# Substitutions in a minibinder against a HotDog ACOT-type domain-containing protein

Target sequence: MPTDTNPAGDIFGGWLVSQMDLAAGTAAAFRAQGRCVTVAIDSFIFHEPVIVGDEVSIYTKIVQTGRSSMVIHVETWRRARNTKDRRKVTQGKFTFVALDENRKPRPLPPEDGFDTVTA

Starting binder sequence: MTEVLERLIELLEEGNFSEVERFFREEFPDIEIVELREFRDSDGNRRFLALFRDGDEFEVVLIIFIR

The predicted pose of the binder on its target:
Amino acid sequence: MPTDTNPAGDIFGGWLVSQMDLAAGTAAAFRAQGRCVTVAIDSFIFHEPVIVGDEVSIYTKIVQTGRSSMVIHVETWRRARNTKDRRKVTQGKFTFVALDENRKPRPLPPEDGFDTVTA
Amino acid sequence: MTEVLERLIELLEEGNFSEVERFFREEFPDIEIVELREFRDSDGNRRFLALFRDGDEFEVVLIIFIR
């Protein structure tokens, strides 16, 4: 559904948050090597609307992990086609919890693929 | 990395997907591309998802070209 800068800004915000959750959830699922659930979404300010024709870039980074939890910083930027100017739309934090096959929290696995003394 | 992401977006926008893995291998050998996908959503928007490992850090970039 296209977004709009008119008084329906909530439609724009809700759709965009769902895309940010998708991107962050992908990072969480990879880190957890399995199913995760979003348990918190924190502090979004929308600086600009997203419009038809935009390139939207959503950047995610896991910034904190607990026993079963992951806090993921998410930024969203837009660029109108045929310009090089990117403008930040919003940012926020998503918290995910890794689940076992019974949908209960489970410990995160050690970081995969590292030959490090700390996992 | 702003430069890495800008170059990735340029390559994807130009349709040069075979060059993305080559670019990262040659220019940023410390960054592992874990997964790189292109698809269309139900609204027909072209999407790219890239999952990176940079040392101990995992990052996801989702790019959506809104029609």

All structures and effects on binding here are a model's plausible guesses, computed rather than measured.

## V34I+F58I

Binder V34, on the first strand, touches target F30, while F58, on the third, lies against target F30, R31 and F114. If both substitutions were made, binding would probably improve, so this mutant replaces the starting design as the reference. I34 still meets F30. I58 keeps its neighbors, adds target A27 and I62, and forms a backbone hydrogen bond with I62. Isoleucine favors strands and may help the two backbones pair, though the substitutions are not separated here.

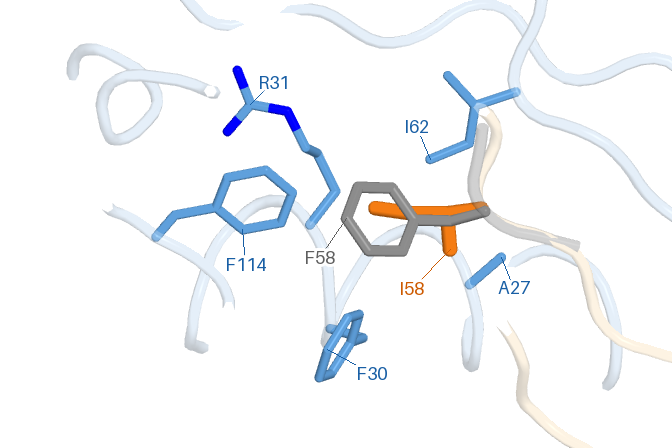
F58I beside target A27, F30, R31, I62 and F114, with the old side chain gray, the new one orange and the target blue. Only one of the repeated predictions is pictured each time, with dashes for its possible hydrogen bonds; some don't hold up in repeat predictions, and the text doesn't count them.

## I34V+V61A

Binder I34 contacts target F30, and V61, on the third strand, contacts target Y59. When you put I34V+V61A into the binder, predicted affinity holds, and the reference stays. Both smaller residues keep their partners, and binder R53 also reaches F30. This hints that F58I mattered more in the previous gain.

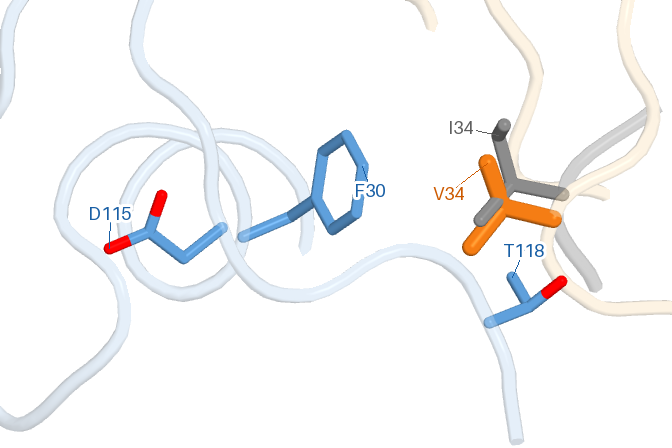
I34V with target F30, D115 and T118.

## I34L+V61K

The same binder positions change, beside target F30 and Y59. The resulting mutant is predicted to bind far more loosely than the reference. The model cannot place it reliably, so there are no contacts to interpret. Losing two β-branched residues might unsettle the sheet, or lysine might fit poorly at 61.

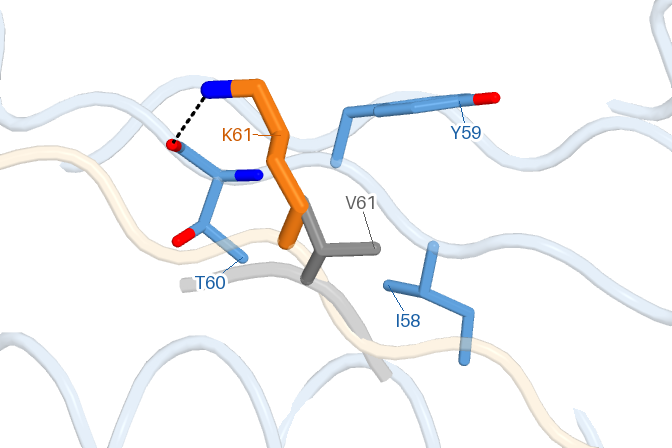
V61K with target I58, Y59 and T60.

## E57W+V60H

On the binder's third strand, E57 forms a salt bridge with target K61. V60 rests against the target helix at A23, T26 and A27 and hydrogen-bonds to T60. Against the reference, E57W+V60H sharply lowers predicted affinity. W57 touches target K61, I62 and V63 but cannot form the salt bridge. H60 bonds to the A23 backbone yet loses A27, and binder L49 leaves target T26. Crowding by histidine and the lost charge pair are both plausible causes.

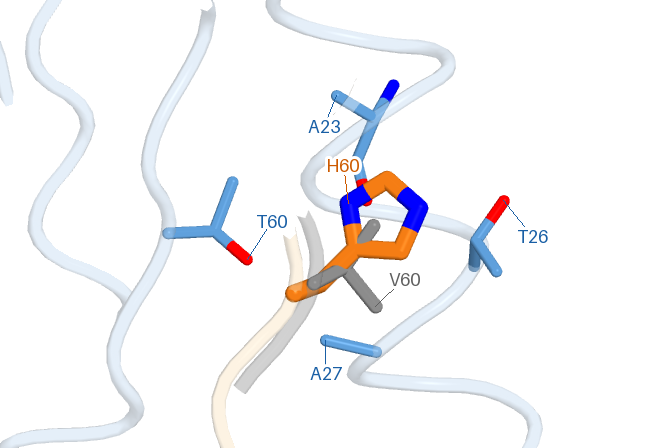
V60H with target A23, T26, A27 and T60.

## E13R

E13, on the binder's first helix, forms a salt bridge with target R79 but sits near the like-charged E55. When E13R is introduced, modelled binding is essentially unchanged, and the reference keeps E13. Arginine pairs with E55 and sits near R79, apparently trading one attraction and one repulsion for another of each.

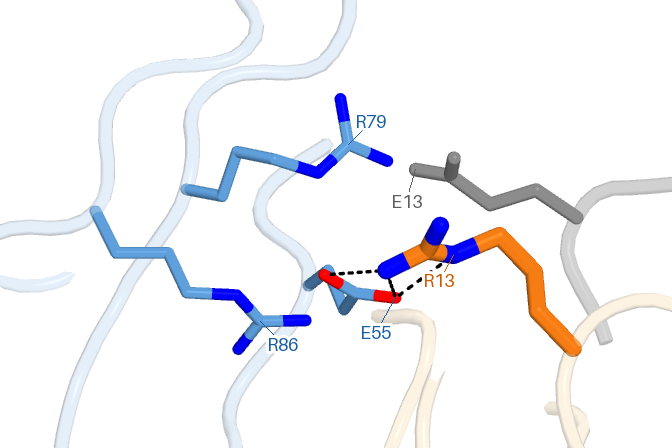
E13R with target E55, R79 and R86.

## L5H+R53Q

Binder L5, on the first helix, touches target Y59, and R53, on the second strand, forms a salt bridge with target D115. With L5H+R53Q, binding would probably be unaffected, so neither is kept. H5 stays against Y59, and Q53 turns to target F30. These contacts may offset what is lost.

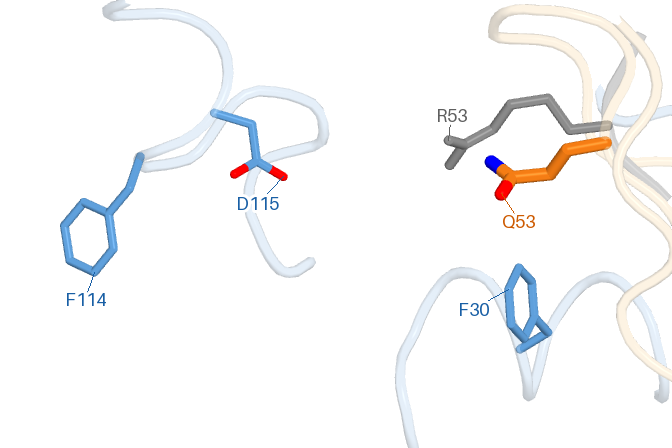
R53Q with target F30, F114 and D115.

## L5F+I66G

Binder L5 meets target Y59. I66, in the terminal loop, nestles among target I11, W15, V52 and V56, with backbone bonds to G53 and D54. When you make both substitutions, predicted affinity rises, and this mutant becomes the reference. F5 keeps Y59, and binder E6 gains contact with target R86, while G66 only grazes G53, D54 and E55. Aromatic contact at 5 may help, as may a more flexible tail, but the contacts do not explain why shedding so much packing is tolerated.

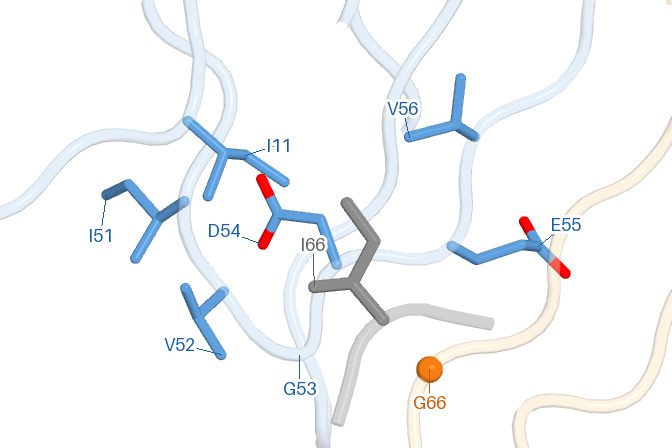
I66G with target I11, I51, V52, G53, D54, E55 and V56.

## L62H

Binder L62, on the third strand, fits against target A23 and I58 and pairs with the I58 backbone. The L62H mutant is predicted to be a looser binder than the reference. Histidine keeps the backbone bond but loses both side-chain contacts, suggesting that this nonpolar patch suits leucine better than a polar ring.

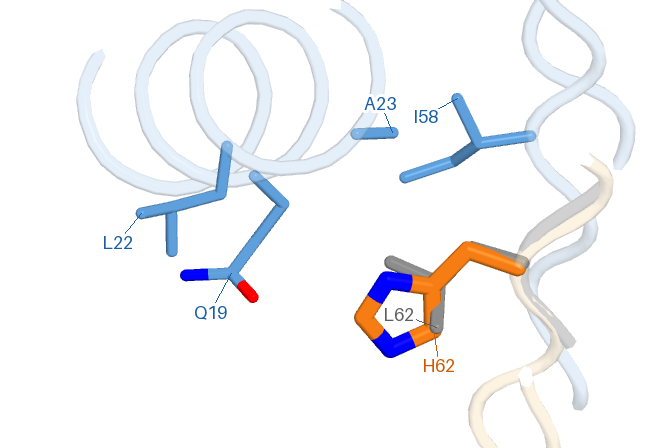
L62H with target Q19, L22, A23 and I58.

## L49I

Binder L49, on the second strand, leans on target T26. With the reference as the baseline, L49I leaves predicted affinity level and is not adopted. Isoleucine also touches T26, so either branching pattern seems to serve.

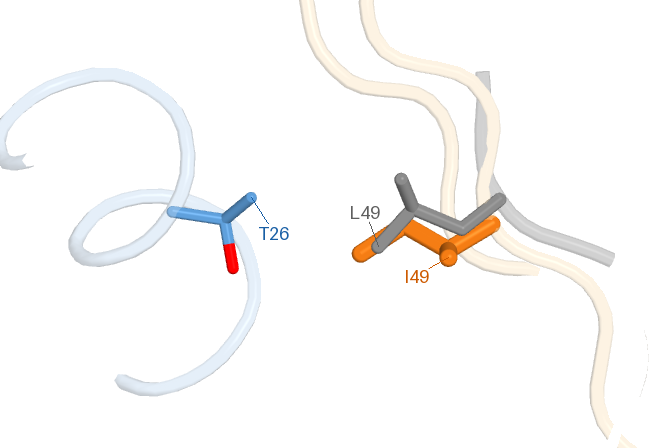
L49I with target T26.

## E6N+I34L

Binder E6, on the first helix, forms a salt bridge with target R86, and I34 touches target F30. When E6N+I34L is introduced, modelled binding is greatly weakened. N6 makes a hydrogen bond to R86 in place of the salt bridge, L34 still meets F30, and binder D56 nears the like-charged target E111. The lost charge may matter. Both mutants containing I34L fare very badly, which casts suspicion on leucine without isolating it.

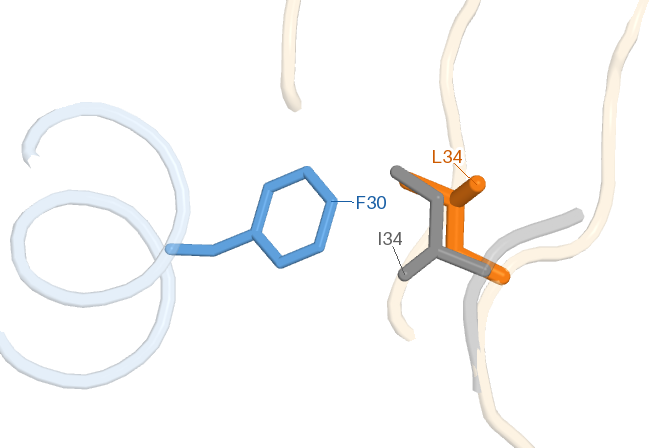
I34L with target F30.

## F5L+E6K

Binder F5 lies against target Y59, and E6 pairs with target R86. If F5L+E6K were made, binding would probably be compromised. L5 retains Y59, but K6 finds no stable partner. Lysine beside arginine should be unfavorable, although losing the aromatic ring could also contribute.

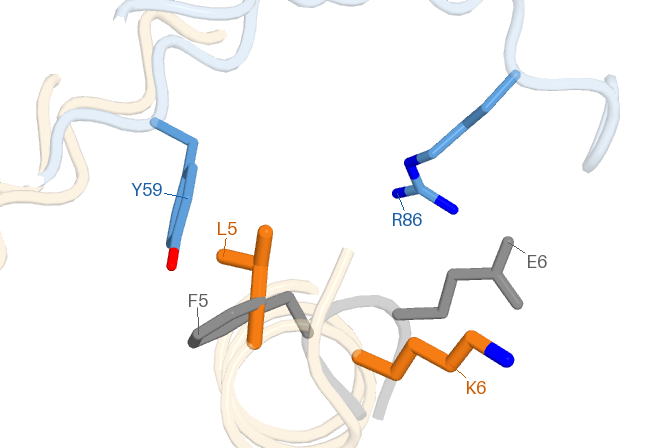
F5L+E6K with target Y59 and R86.

## E13R with F5 and G66

Binder E13 still pairs with target R79 near E55, but the reference has since acquired L5F+I66G. When you put E13R into this binder, predicted affinity rises, making it the new reference. R13 again bridges to E55 and sits near R79. This time binder T2 gains a backbone hydrogen bond to target R86, while binder I9 leaves E55. The helix may settle differently, and the lesson is that a substitution's effect can depend on its background.

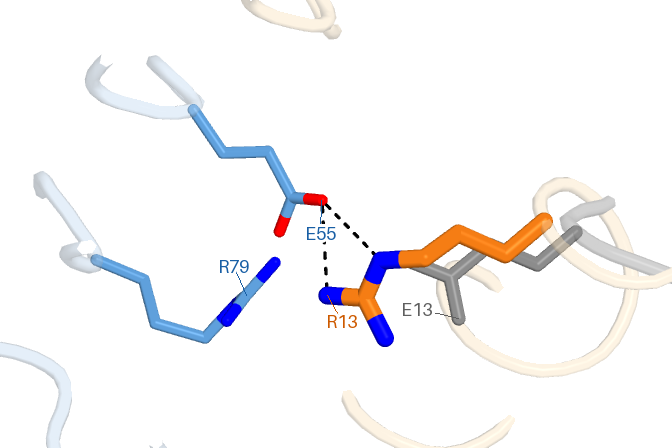
E13R with target E55 and R79.

## D43R

Binder D43 sits in a loop and has no lasting contact with the target. The D43R mutant is predicted to bind about as tightly as the reference, which stays. R43 forms a salt bridge with target D4, but a charge pair on a presumably exposed loop may be worth little.

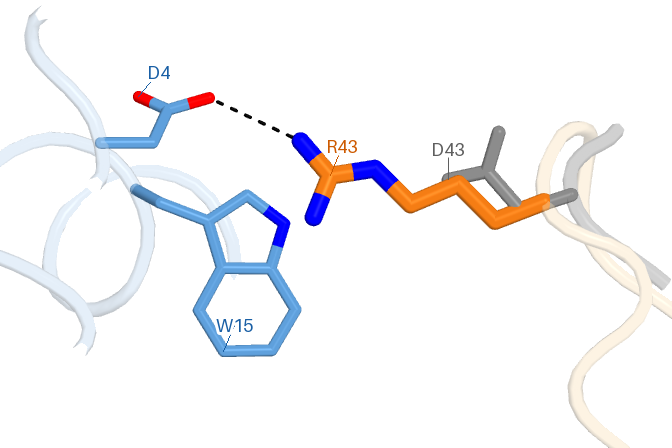
D43R with target D4 and W15.

## F17V+G66I

Binder F17, on the second helix, makes no consistent target contact, while G66 bonds through its backbone to target R81. Relative to the reference, F17V+G66I lowers predicted affinity. V17 also stays off the target. I66 regains its old pocket and backbone bonds, but binder G66 and R67 no longer supply their bonds to R81, and the T2 bond to target R86 disappears. That trade may be unfavorable, or F17V may disturb the binder's fold.

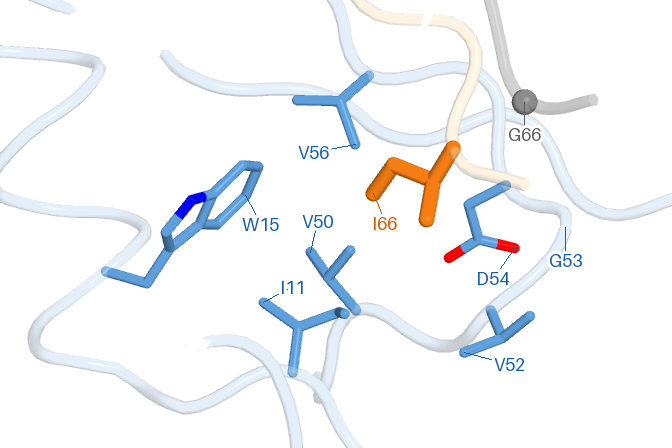
G66I with target I11, W15, V50, V52, G53, D54 and V56.

## R53K

Binder R53 now forms a salt bridge with target D112. When R53K is introduced, modelled binding is weakened. Lysine keeps the charge but rests against target F30 instead, and binder T2 loses its bond to target R86. Arginine's reach may matter in this reference, although an earlier one tolerated glutamine alongside L5H.

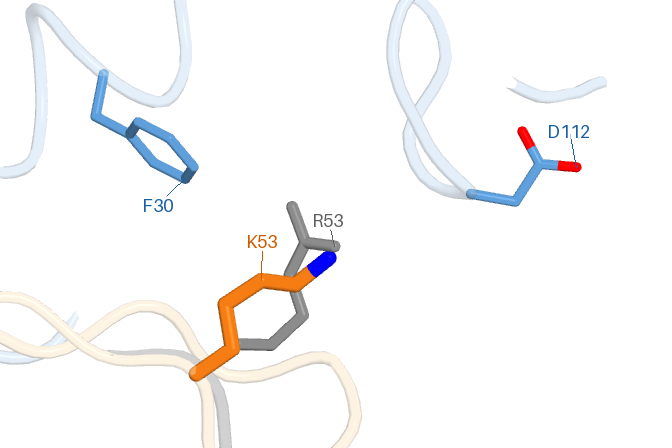
R53K with target F30 and D112.

## F5Q

Binder F5 contacts target Y59. With F5Q, binding would probably suffer. Glutamine still touches Y59, so the difference presumably lies in the quality of the contact: a flexible amide offers tyrosine less nonpolar surface than a phenyl ring does.

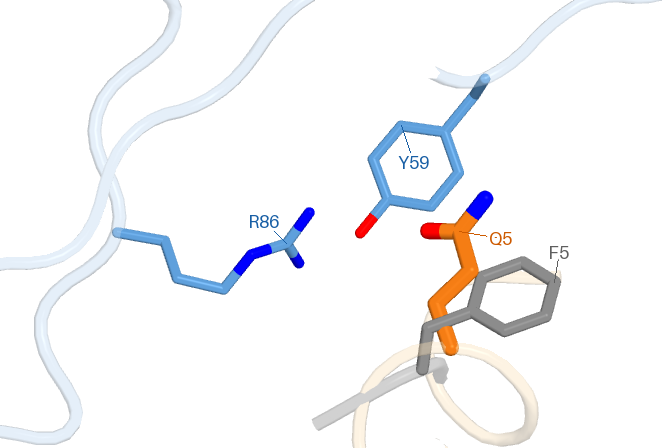
F5Q with target Y59 and R86.

## F5Q+G66I

Binder F5 meets target Y59, and G66 bonds to target R81. When you combine F5Q and G66I, predicted affinity falls. Q5 stays on Y59 and I66 refills its pocket, but the backbone bonds to target R81 and R86 are lost, and binder D43 nears the like-charged target D4. Since F5Q is unfavorable alone, this shows only that G66I does not rescue it.

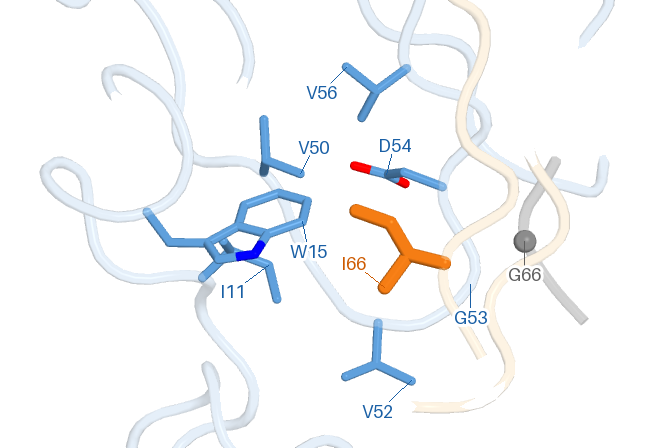
G66I with target I11, W15, V50, V52, G53, D54 and V56.

## L49M+R53A

Binder L49 touches target T26, and R53 pairs with target D112. The double mutant is predicted to bind more loosely than the reference. M49 keeps T26, A53 has no regular partner, and binder T2 loses its bond to target R86. Losing the D112 salt bridge would fit the R53K result, though methionine may share responsibility.

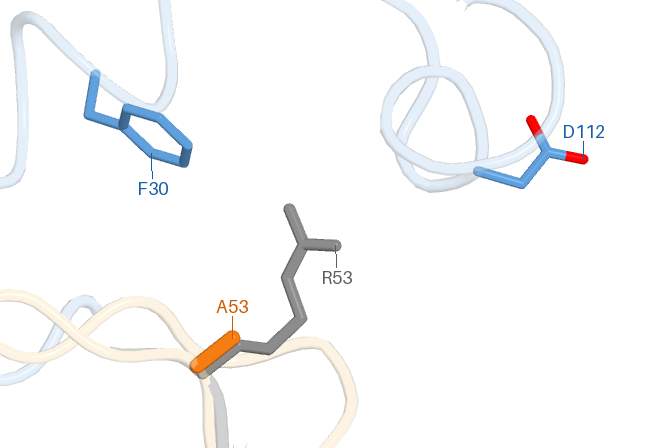
R53A with target F30 and D112.

## V60I

Binder V60 sits against target A23, T26 and A27 and hydrogen-bonds to T60. Compared with the reference, V60I lowers predicted affinity steeply. Isoleucine keeps the T60 bonds but loses A23, while binder L49 leaves target T26 and T2 loses its bond to target R86. One extra carbon seems enough to crowd this site, echoing the loss of the L49 contact in the mutant carrying V60H.

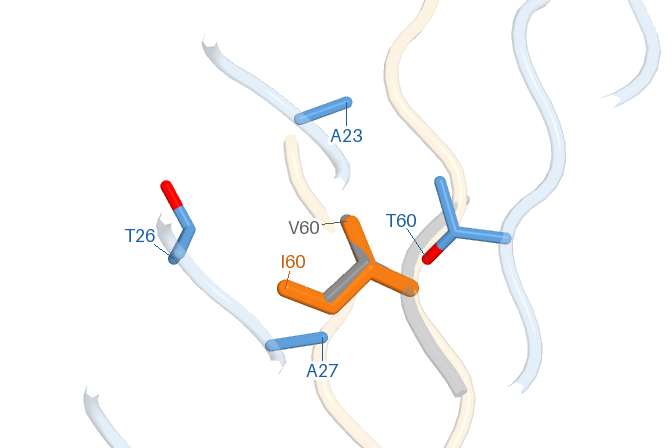
V60I with target A23, T26, A27 and T60.

## The best design

The best design carries L5F+E13R+V34I+F58I+I66G. It is predicted to bind far better than the starting design, with a confidently modelled interface.

Final binder sequence: MTEVFERLIELLREGNFSEVERFFREEFPDIEIIELREFRDSDGNRRFLALFRDGDEIEVVLIIFGR

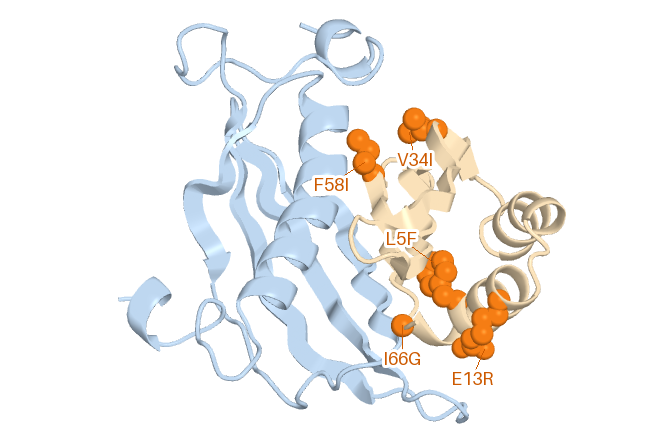
The final complex, with the target pale blue, the binder pale orange and side chains that differ from the start as orange spheres.

## What this target wants from a binder

The predictions favor a binder strand whose positions 58, 60, 62 and 64 pair with the target backbone at I62, T60, I58 and V56, laying nonpolar side chains against the neighboring target helix. They favor isoleucine at 58, valine at 60 and leucine at 62. Anything larger than valine at 60 looks risky, as does histidine at 62. Binder 34 appears to suit isoleucine or valine against target F30, and 49 accepts leucine or isoleucine against T26. Leucine at 34 and lysine at 61 are best avoided, though neither is tested alone.

Around this core, the predictions favor phenylalanine over glutamine at binder 5 against target Y59, and arginine at 53 for target D112. Arginine at 13, facing target E55, helps in the background with F5 and G66. Evidence from double mutants also supports keeping binder E6 and E57 for target R86 and K61, and glycine at 66, where the tail can reach target R81. Adding contacts is not enough by itself: neither a loop salt bridge from 43 nor a refilled pocket at 66 yields a mutant with better predicted binding.